# Reading a minibinder interface, one swap at a time

The target is an HTH arsR-type domain-containing protein from the Terrabacteria group: MPKALPVLDDISPICCAPLASTPDFPVEDAVRLAIRLKALADPTRLRLIAFMRSRPDQQACTRELAPVVGLSEPTVSHHLKTLEKAGLVSKERRGMSVHYTVETNAIRAMGVAIQLEDVGQIDSRSCRT

The starting design is a 67-residue minibinder: SEEQRFEMLMRVAYRAREAMKEVPAEHGIDAGDGPSEVPETREMALQFIEKVIPIMREVKAEMEAAQ

This is the structural model for those sequences.
């Protein structure tokens, strides 16, 4: 059984500054980014995030997601729990079912952190999410 | 743009998975077993980020060539 990633208590956006252009990228932000990237670094989880992000409300339940990725609902649930522990989705009960919603602020912050654009003027960690 | 950032994120994450296949588990990426929640995941996380940086450069170059 593979070791699960730690559950992140703080799902706030990590540092918004690009990783490659920030000389002293804070270690805590680098750790959070790595945990989230590792959780996202799976073909199934990438497809789940992409599908959910494309929906108008950016959410879905396992029943809707299973056919998208061609896996059973329990397998999809396991993937969603991995994403939830990394702070990339949140779980919410809606009547009789559980819905998962993409944490768009976290996804946006990761996208900013990994870009290699020249941002020499951006020294702040202002994630304007 | 935000959509380009998302596309880059997806490509980097996918390739980061491939890079992890080349790293033995004894480096601690999926097998940390320390007394503190953070130390082994911190060391693993930092080692992982060092491997991600060159991947980011490759993906950026590919996306620029596709423009």
């Amino acid at each position: 059984m593979p070791k699960a990633l730690p559950v992140l208590d703080d799902i706030s956006p990590i540092c918004c500054a690009p990783l490659a252009s920030t000389p002293d990228f804070p270690v805590e932000d680098a750790v959070r980014l790595a945990i989230r990237l590792k959780a996202l670094a799976d073909p199934t989880r990438l497809r789940l995030i992409a599908f959910m992000r494309s929906r108008p409300d950016q959410q879905a339940c396992t029943r809707e997601l299973a056919p998208v990725v061609g896996l059973s609902e329990p397998t999809v649930s396991h993937h969603l729990k991995t994403l939830e522990k990394a702070g990339l989705v949140s779980k919410e009960r809606r009547g009789m079912s559980v819905h998962y919603t993409v944490e768009t602020n976290a996804i946006r912050a990761m996208g900013v952190a990994i870009q290699l654009e020249d941002v020499g003027q951006i020294d702040s960690r202002s994630c304007r999410t | 743009s935000e959509e380009q950032r998302f596309e880059m994120l997806m490509r980097v994450a996918y390739r980061a998975r491939e890079a992890m296949k080349e790293v033995p588990a004894e480096h601690g990426i999926d097998a940390g077993d320390g007394p503190s929640e953070v130390p082994e995941t911190r060391e693993m996380a930092l080692q992982f980020i060092e491997k991600v940086i060159p991947i980011m450069r490759e993906v950026k170059a590919e996306m620029e060539a596709a423009q």

The site is largely helical. Binder helix 1 lies across target L40, L46, M110 and I114, with the charged D42, R53 and R108 nearby. Helix 2 covers target V31, A34, L37 and L116, while target K38 meets binder M20 and I29.

Every structure and binding effect here is computed rather than measured, so however plausible, each remains a prediction. Each mutant carries a swap in the binder and is compared with the parent, the best design so far, which it replaces only if it fares better.

## E37->D

Problem: Binder E37, in the loop, only grazes target P6. What is the expected effect of E37->D on binding?

Solution: Essentially none is expected. The shorter acid finds no lasting partner. The pose shifts and helix 2 trades some contacts, apparently an even exchange.

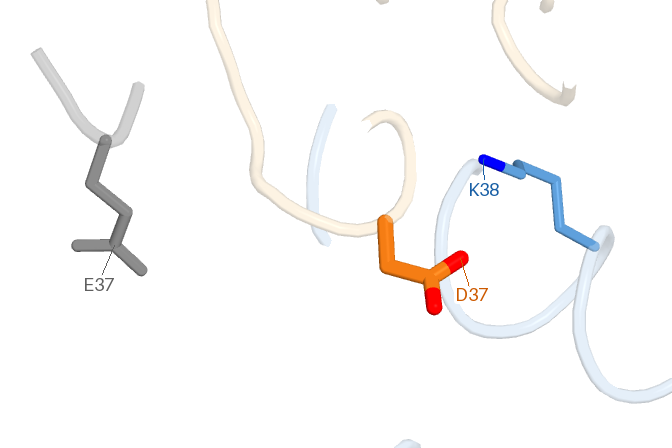
E37->D near target K38, with the old binder laid onto the new pose, the old side chain gray, the new one orange and the target blue. Only one of the repeated predictions is pictured each time, with dashes for its possible hydrogen bonds; the discussion ignores those that don't recur across predictions.

## A13->D

Problem: Binder A13, in helix 1, rests against target L40. Could A13->D boost binding?

Solution: No, it is predicted to reduce binding sharply. The mutant cannot be placed reliably on the target. A likely cause is the cost of burying a charge against leucine.

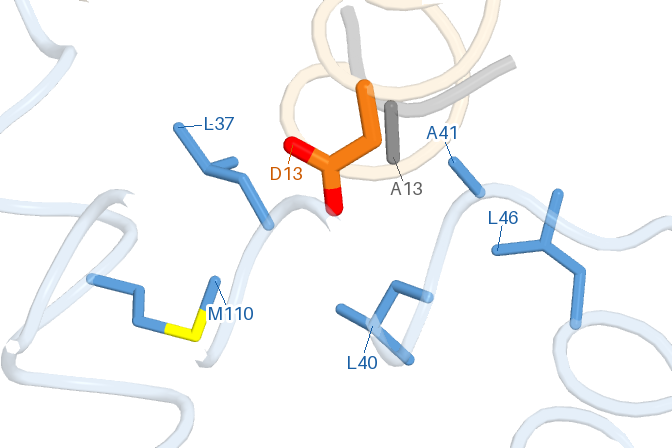
A13->D among target L37, L40, A41, L46 and M110.

## M10->I

Problem: Binder M10, in helix 1, touches target L46. Does M10->I favour binding or disfavour it?

Solution: The prediction strongly disfavours it. No dependable complex emerges, so contacts offer no explanation. Isoleucine branches close to the backbone and may fit poorly where flexible methionine can bend.

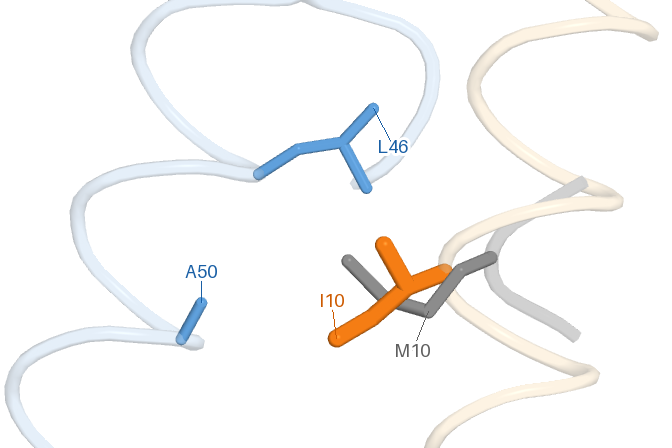
M10->I beside target L46 and A50.

## I49->M

Problem: Binder I49, in helix 2, meets target L19, L33 and A34. In what direction, if any, would I49->M move binding?

Solution: Predicted binding stays put. Methionine exchanges target A34 for L37, and some contacts elsewhere lapse. This patch seems to accept another aliphatic shape.

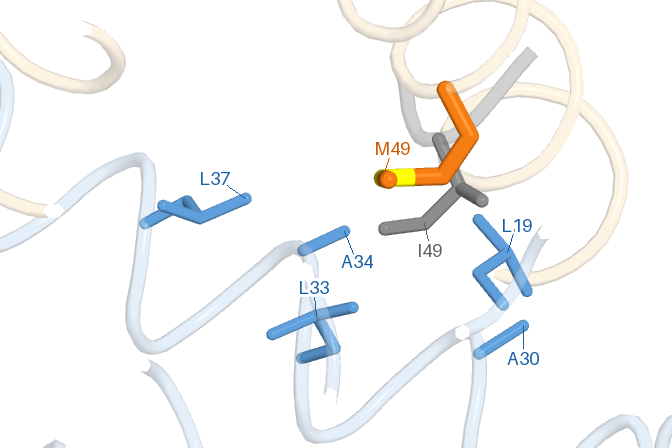
I49->M with target L19, L33, A34 and L37.

## E40->M

Problem: Binder E40, in the loop, has no consistent target partner. Which way, if at all, does binding change with E40->M?

Solution: Upward: predicted binding improves, and this mutant becomes the parent. Methionine reaches target L5, A34, I35 and K38, the pose shifts, and binder L46 meets target V31. The gain probably comes from covering nonpolar surface that glutamate leaves unused.

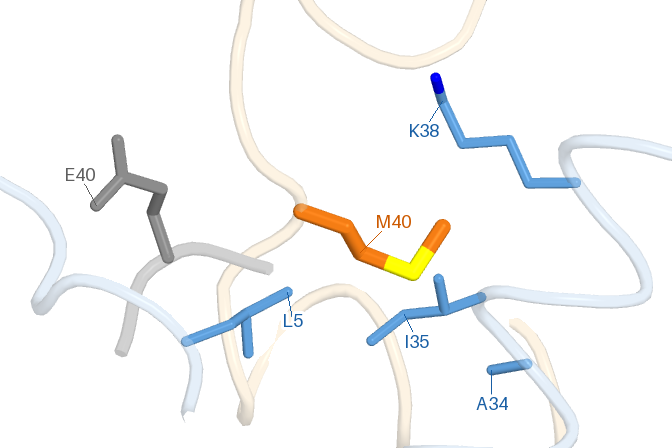
E40->M with target L5, A34, I35 and K38, the old binder laid onto the new pose.

## E2->D

Problem: Binder E2, at the start of helix 1, forms a salt bridge with target R108. What effect should we expect from E2->D?

Solution: Binding is expected to stay about the same. The shorter aspartate only brushes target R53 and R108. The bridge seems to add little, as is common where water competes for the charges.

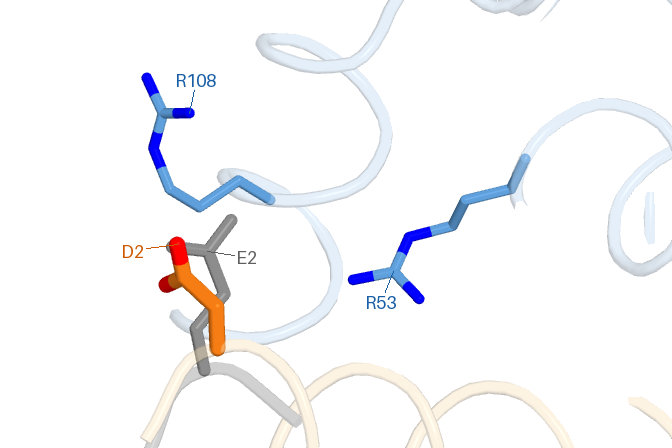
E2->D near target R53 and R108.

## M20->R

Problem: Binder M20, in helix 1, leans on target K38. Could M20->R strengthen binding?

Solution: No, it is predicted to weaken it. Arginine still touches target K38, but sets one positive charge beside another, so repulsion is a plausible cause.

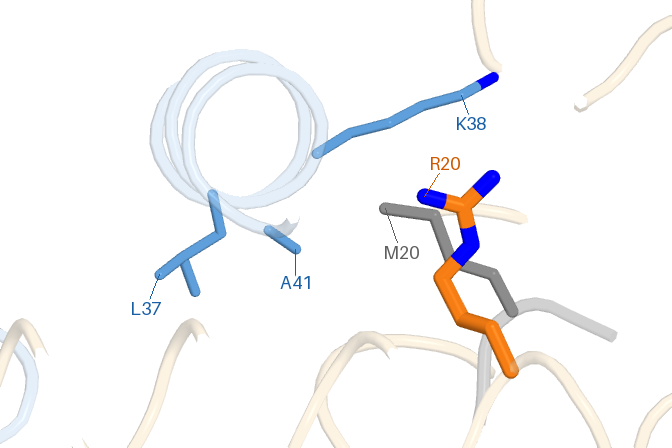
M20->R beside target L37, K38 and A41.

## I49->Y

Problem: In the current parent, binder I49 lies against target L33 and A34. Is binding favoured or disfavoured by I49->Y?

Solution: Disfavoured, by prediction. Tyrosine touches target A30 and L33 but not A34, and binder K60 leaves target L116. The rigid ring and its hydroxyl may suit this aliphatic patch poorly.

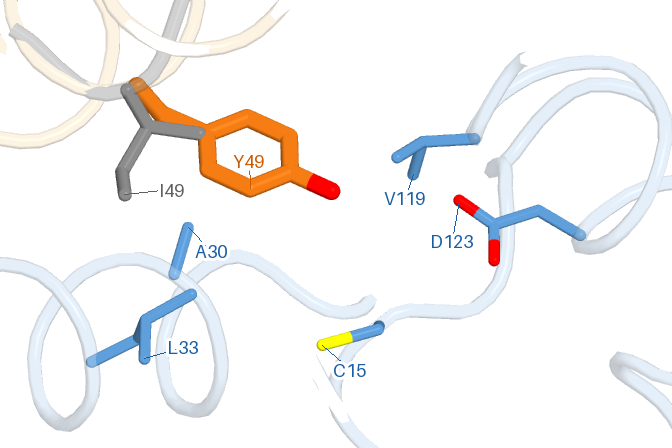
I49->Y with target C15, A30, L33, V119 and D123, the old binder laid onto the new pose.

## R5->N

Problem: Binder R5, in helix 1, runs along target G111, V112 and Q115. Where, if anywhere, would R5->N move binding?

Solution: Modelled binding hardly moves. Asparagine keeps target G111 and hydrogen-bonds to Q115, perhaps offsetting the loss of target V112 and of the salt bridge from binder E3 to target R53.

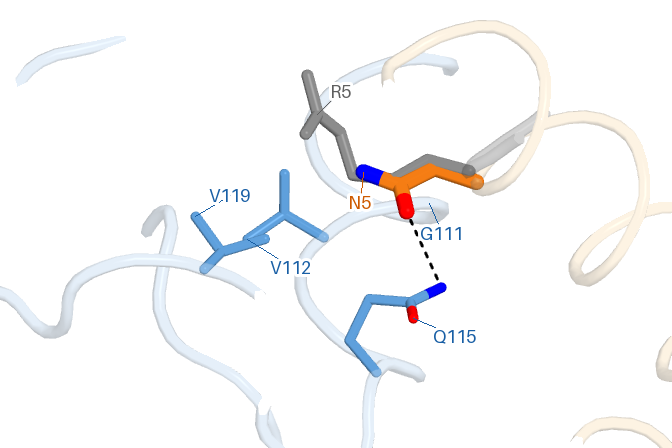
R5->N with target G111, V112 and Q115.

## M20->K

Problem: Binder M20 offers target K38 an uncharged side chain. For M20->K, what is the direction of any change in binding?

Solution: Downward: predicted binding deteriorates. The new lysine scarcely reaches target K38, and binder R42 replaces binder L46 against target V31. As with arginine, like charges probably repel.

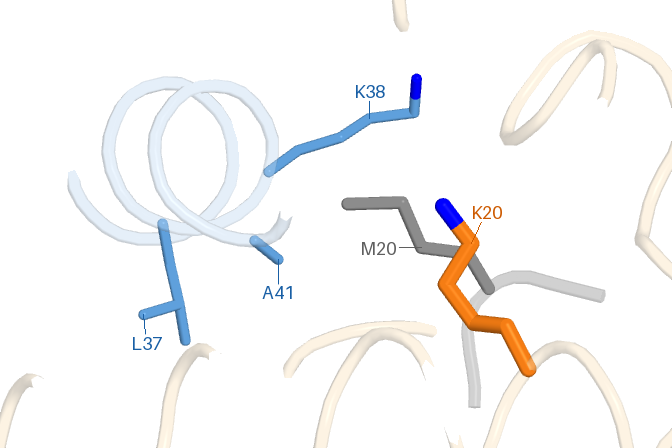
M20->K beside target L37, K38 and A41.

## A13->M

Problem: Binder A13 touches target L40 with just a methyl group. What is A13->M expected to do to binding?

Solution: It is expected to diminish it. Methionine reaches target L37, L40, A41 and L46, but the pose shifts and, among other changes, binder M40 loses target K38. The extra bulk probably pushes the binder out of its seat, so touching more residues need not mean fitting better.

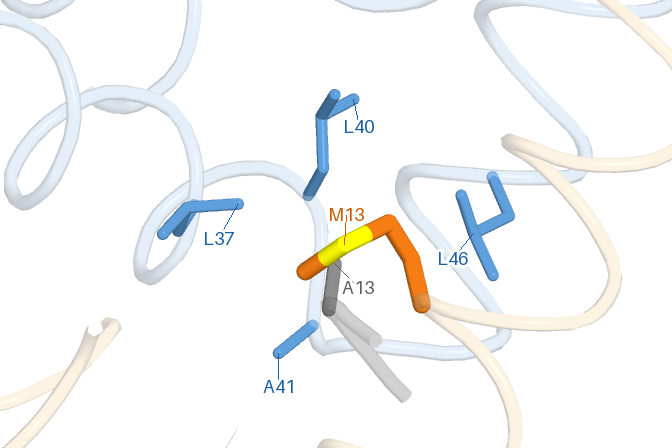
A13->M among target L37, L40, A41 and L46.

## Y14->I

Problem: Binder Y14, in helix 1, covers target P43 and L46. Could Y14->I tighten binding?

Solution: No, predicted binding stays level. Isoleucine covers the same residues, and binder R17 gains a hydrogen bond to the backbone of target A41. Nonpolar contact seems sufficient here, with or without a ring.

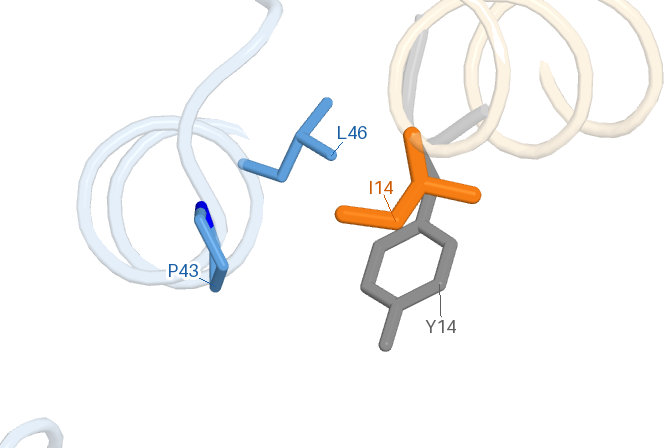
Y14->I against target P43 and L46.

## A13->R

Problem: Binder A13 sits against the nonpolar target L40. Does A13->R work for binding or against it?

Solution: Heavily against it, in the prediction. No trustworthy bound arrangement appears. With aspartate and methionine also losing, the position seems to need a small side chain, and to tolerate charge of either sign least.

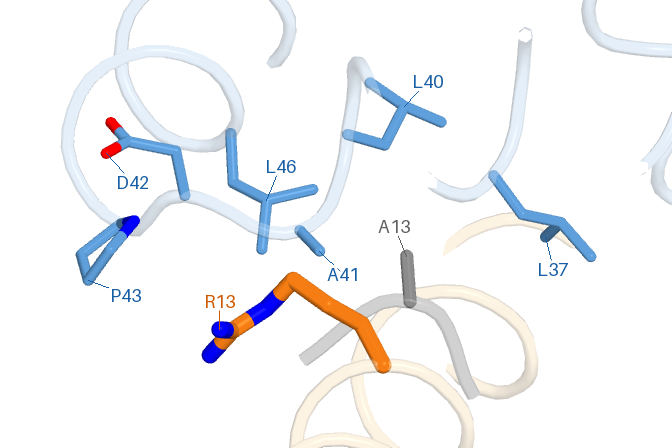
A13->R among target L37, L40, A41, D42, P43 and L46.

## M20->W

Problem: Binder M20 has target K38 as its partner. In what direction, if any, would M20->W move binding?

Solution: Predicted binding moves upward, and this mutant, which retains M40, becomes the parent. Tryptophan lies against target K38, which also gains a hydrogen bond to the backbone of binder S36. A broad, neutral ring suits lysine's hydrocarbon stem and can attract its charge, which may explain the contrast with the positive swaps.

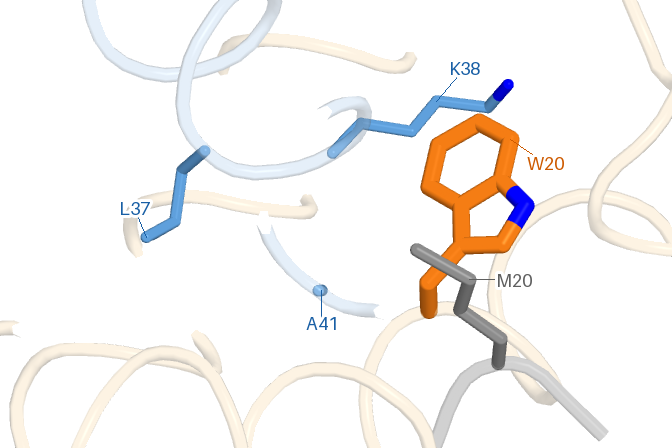
M20->W beside target L37, K38 and A41.

## R57->K

Problem: Binder R57, in helix 2, rests on target L116. Which way, if at all, does binding go with R57->K?

Solution: No directional change is predicted. Lysine keeps the contact, presumably because either long stem can lie against leucine.

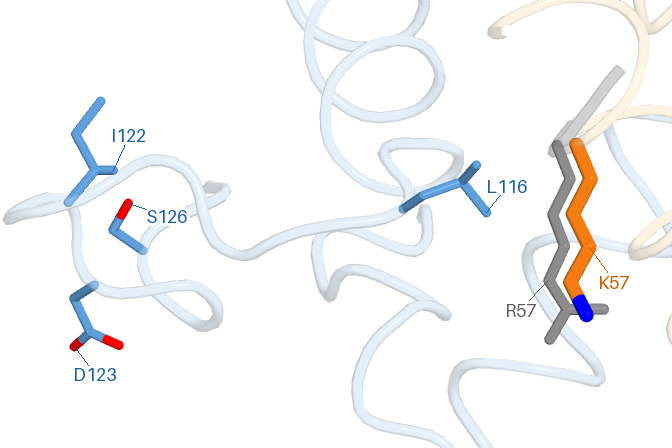
R57->K with target L116, I122, D123 and S126.

## F6->Y

Problem: Binder F6, in helix 1, nestles among target I49, R53 and I107. What is the expected effect of F6->Y?

Solution: Little or none is expected. Tyrosine keeps target R53 and I107 but loses target I49, while binder M8 picks up target Q115. The added hydroxyl seems tolerated without helping.

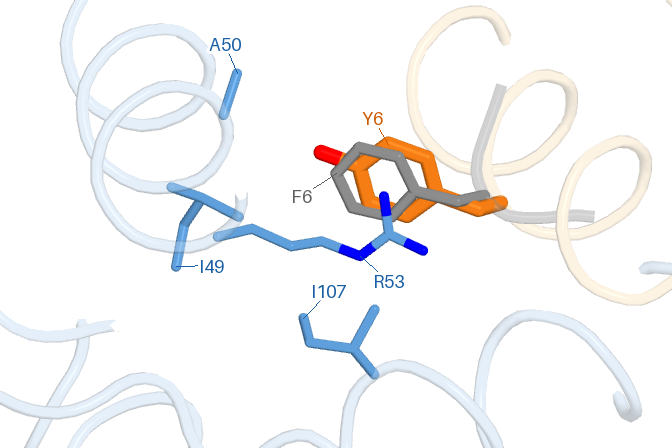
F6->Y among target I49, A50, R53 and I107.

## I49->L

Problem: Binder I49 now contacts target L19, L33 and A34. Could I49->L boost binding?

Solution: No, computed binding stays level. Leucine holds those contacts and adds target A30, while binder L46 loses target V27 and V31. Like methionine, and unlike tyrosine, it appears close enough to isoleucine in size and character.

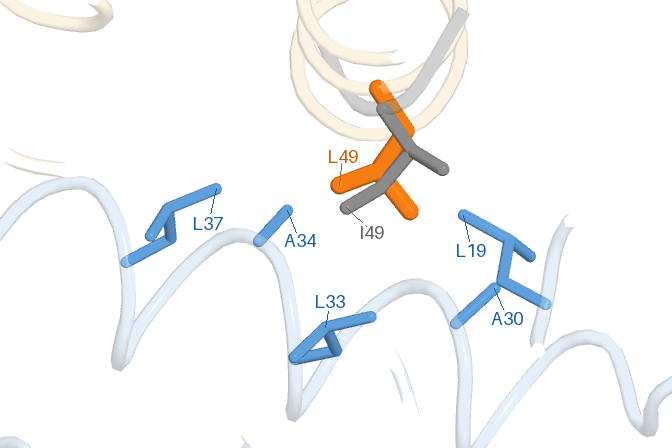
I49->L with target L19, A30, L33 and A34.

## L9->F

Problem: Binder L9, in helix 1, fits among target L40, M110 and I114. Does L9->F favour binding or disfavour it?

Solution: It is predicted to disfavour binding greatly. Phenylalanine keeps those partners and adds target I107, so the contacts alone do not explain the drop. The ring may overfill a space that leucine already fits.

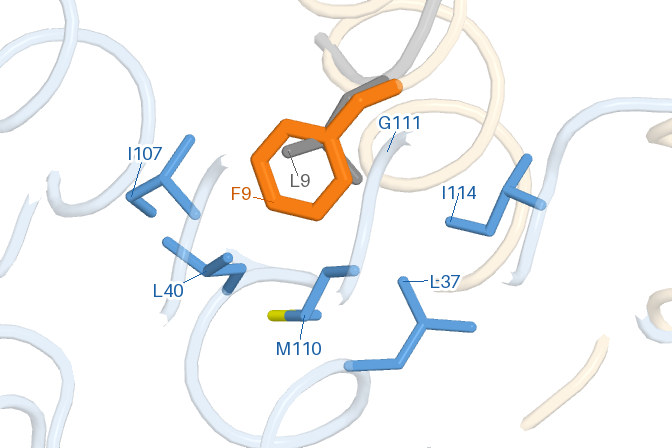
L9->F among target L40, I107, M110 and I114.

## M56->I

Problem: Binder M56, in helix 2, spans target I114 and L116. Would M56->I move binding up, down or neither way?

Solution: Predicted binding stays put. Isoleucine keeps target I114, but both it and binder K60 lose target L116, suggesting that those contacts are dispensable.

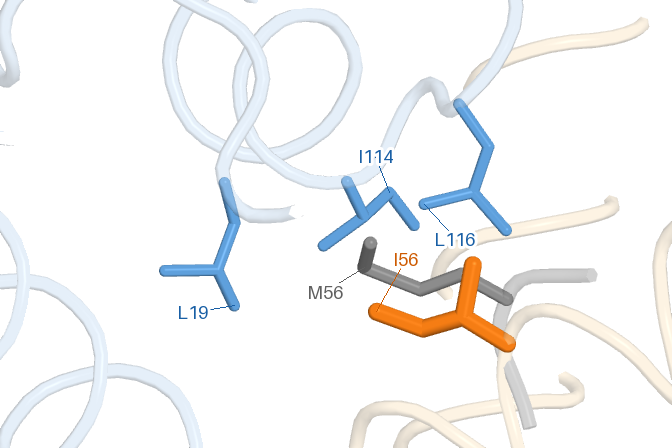
M56->I near target L19, I114 and L116.

## E40->M + M20->W

The best design carries E40->M + M20->W and is predicted to bind far better than the start. Each swap improves on its own parent, so each earns some credit.

Its sequence is: SEEQRFEMLMRVAYRAREAWKEVPAEHGIDAGDGPSEVPMTREMALQFIEKVIPIMREVKAEMEAAQ

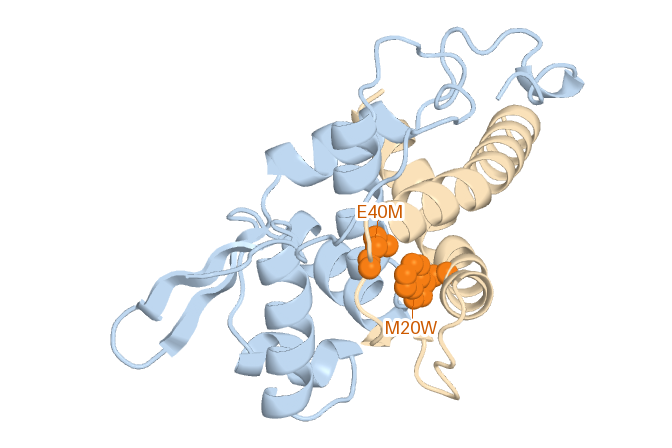
The whole final complex, with the target pale blue, the binder pale orange and the side chains from E40->M + M20->W as orange spheres.

## What this target wants

The predictions favour a closely fitted nonpolar face on helix 1, against target L40, L46, M110 and I114. Keep leucine at binder position 9, methionine at 10 and alanine at 13. Phenylalanine at 9, isoleucine at 10 and either charge at 13 carry the largest predicted penalties, and even neutral bulk at 13 is costly.

Around target K38, they favour uncharged side chains with ample surface: tryptophan at binder position 20, and methionine at loop position 40, which also reaches target A34 and I35. Avoid positive charge at 20. On helix 2, binder position 49 is best kept aliphatic, with isoleucine, leucine or methionine preferred over tyrosine.

Binder positions 2, 5, 6, 14, 37, 56 and 57 each accept the one alternative tried with little predicted change, so they appear to offer some freedom.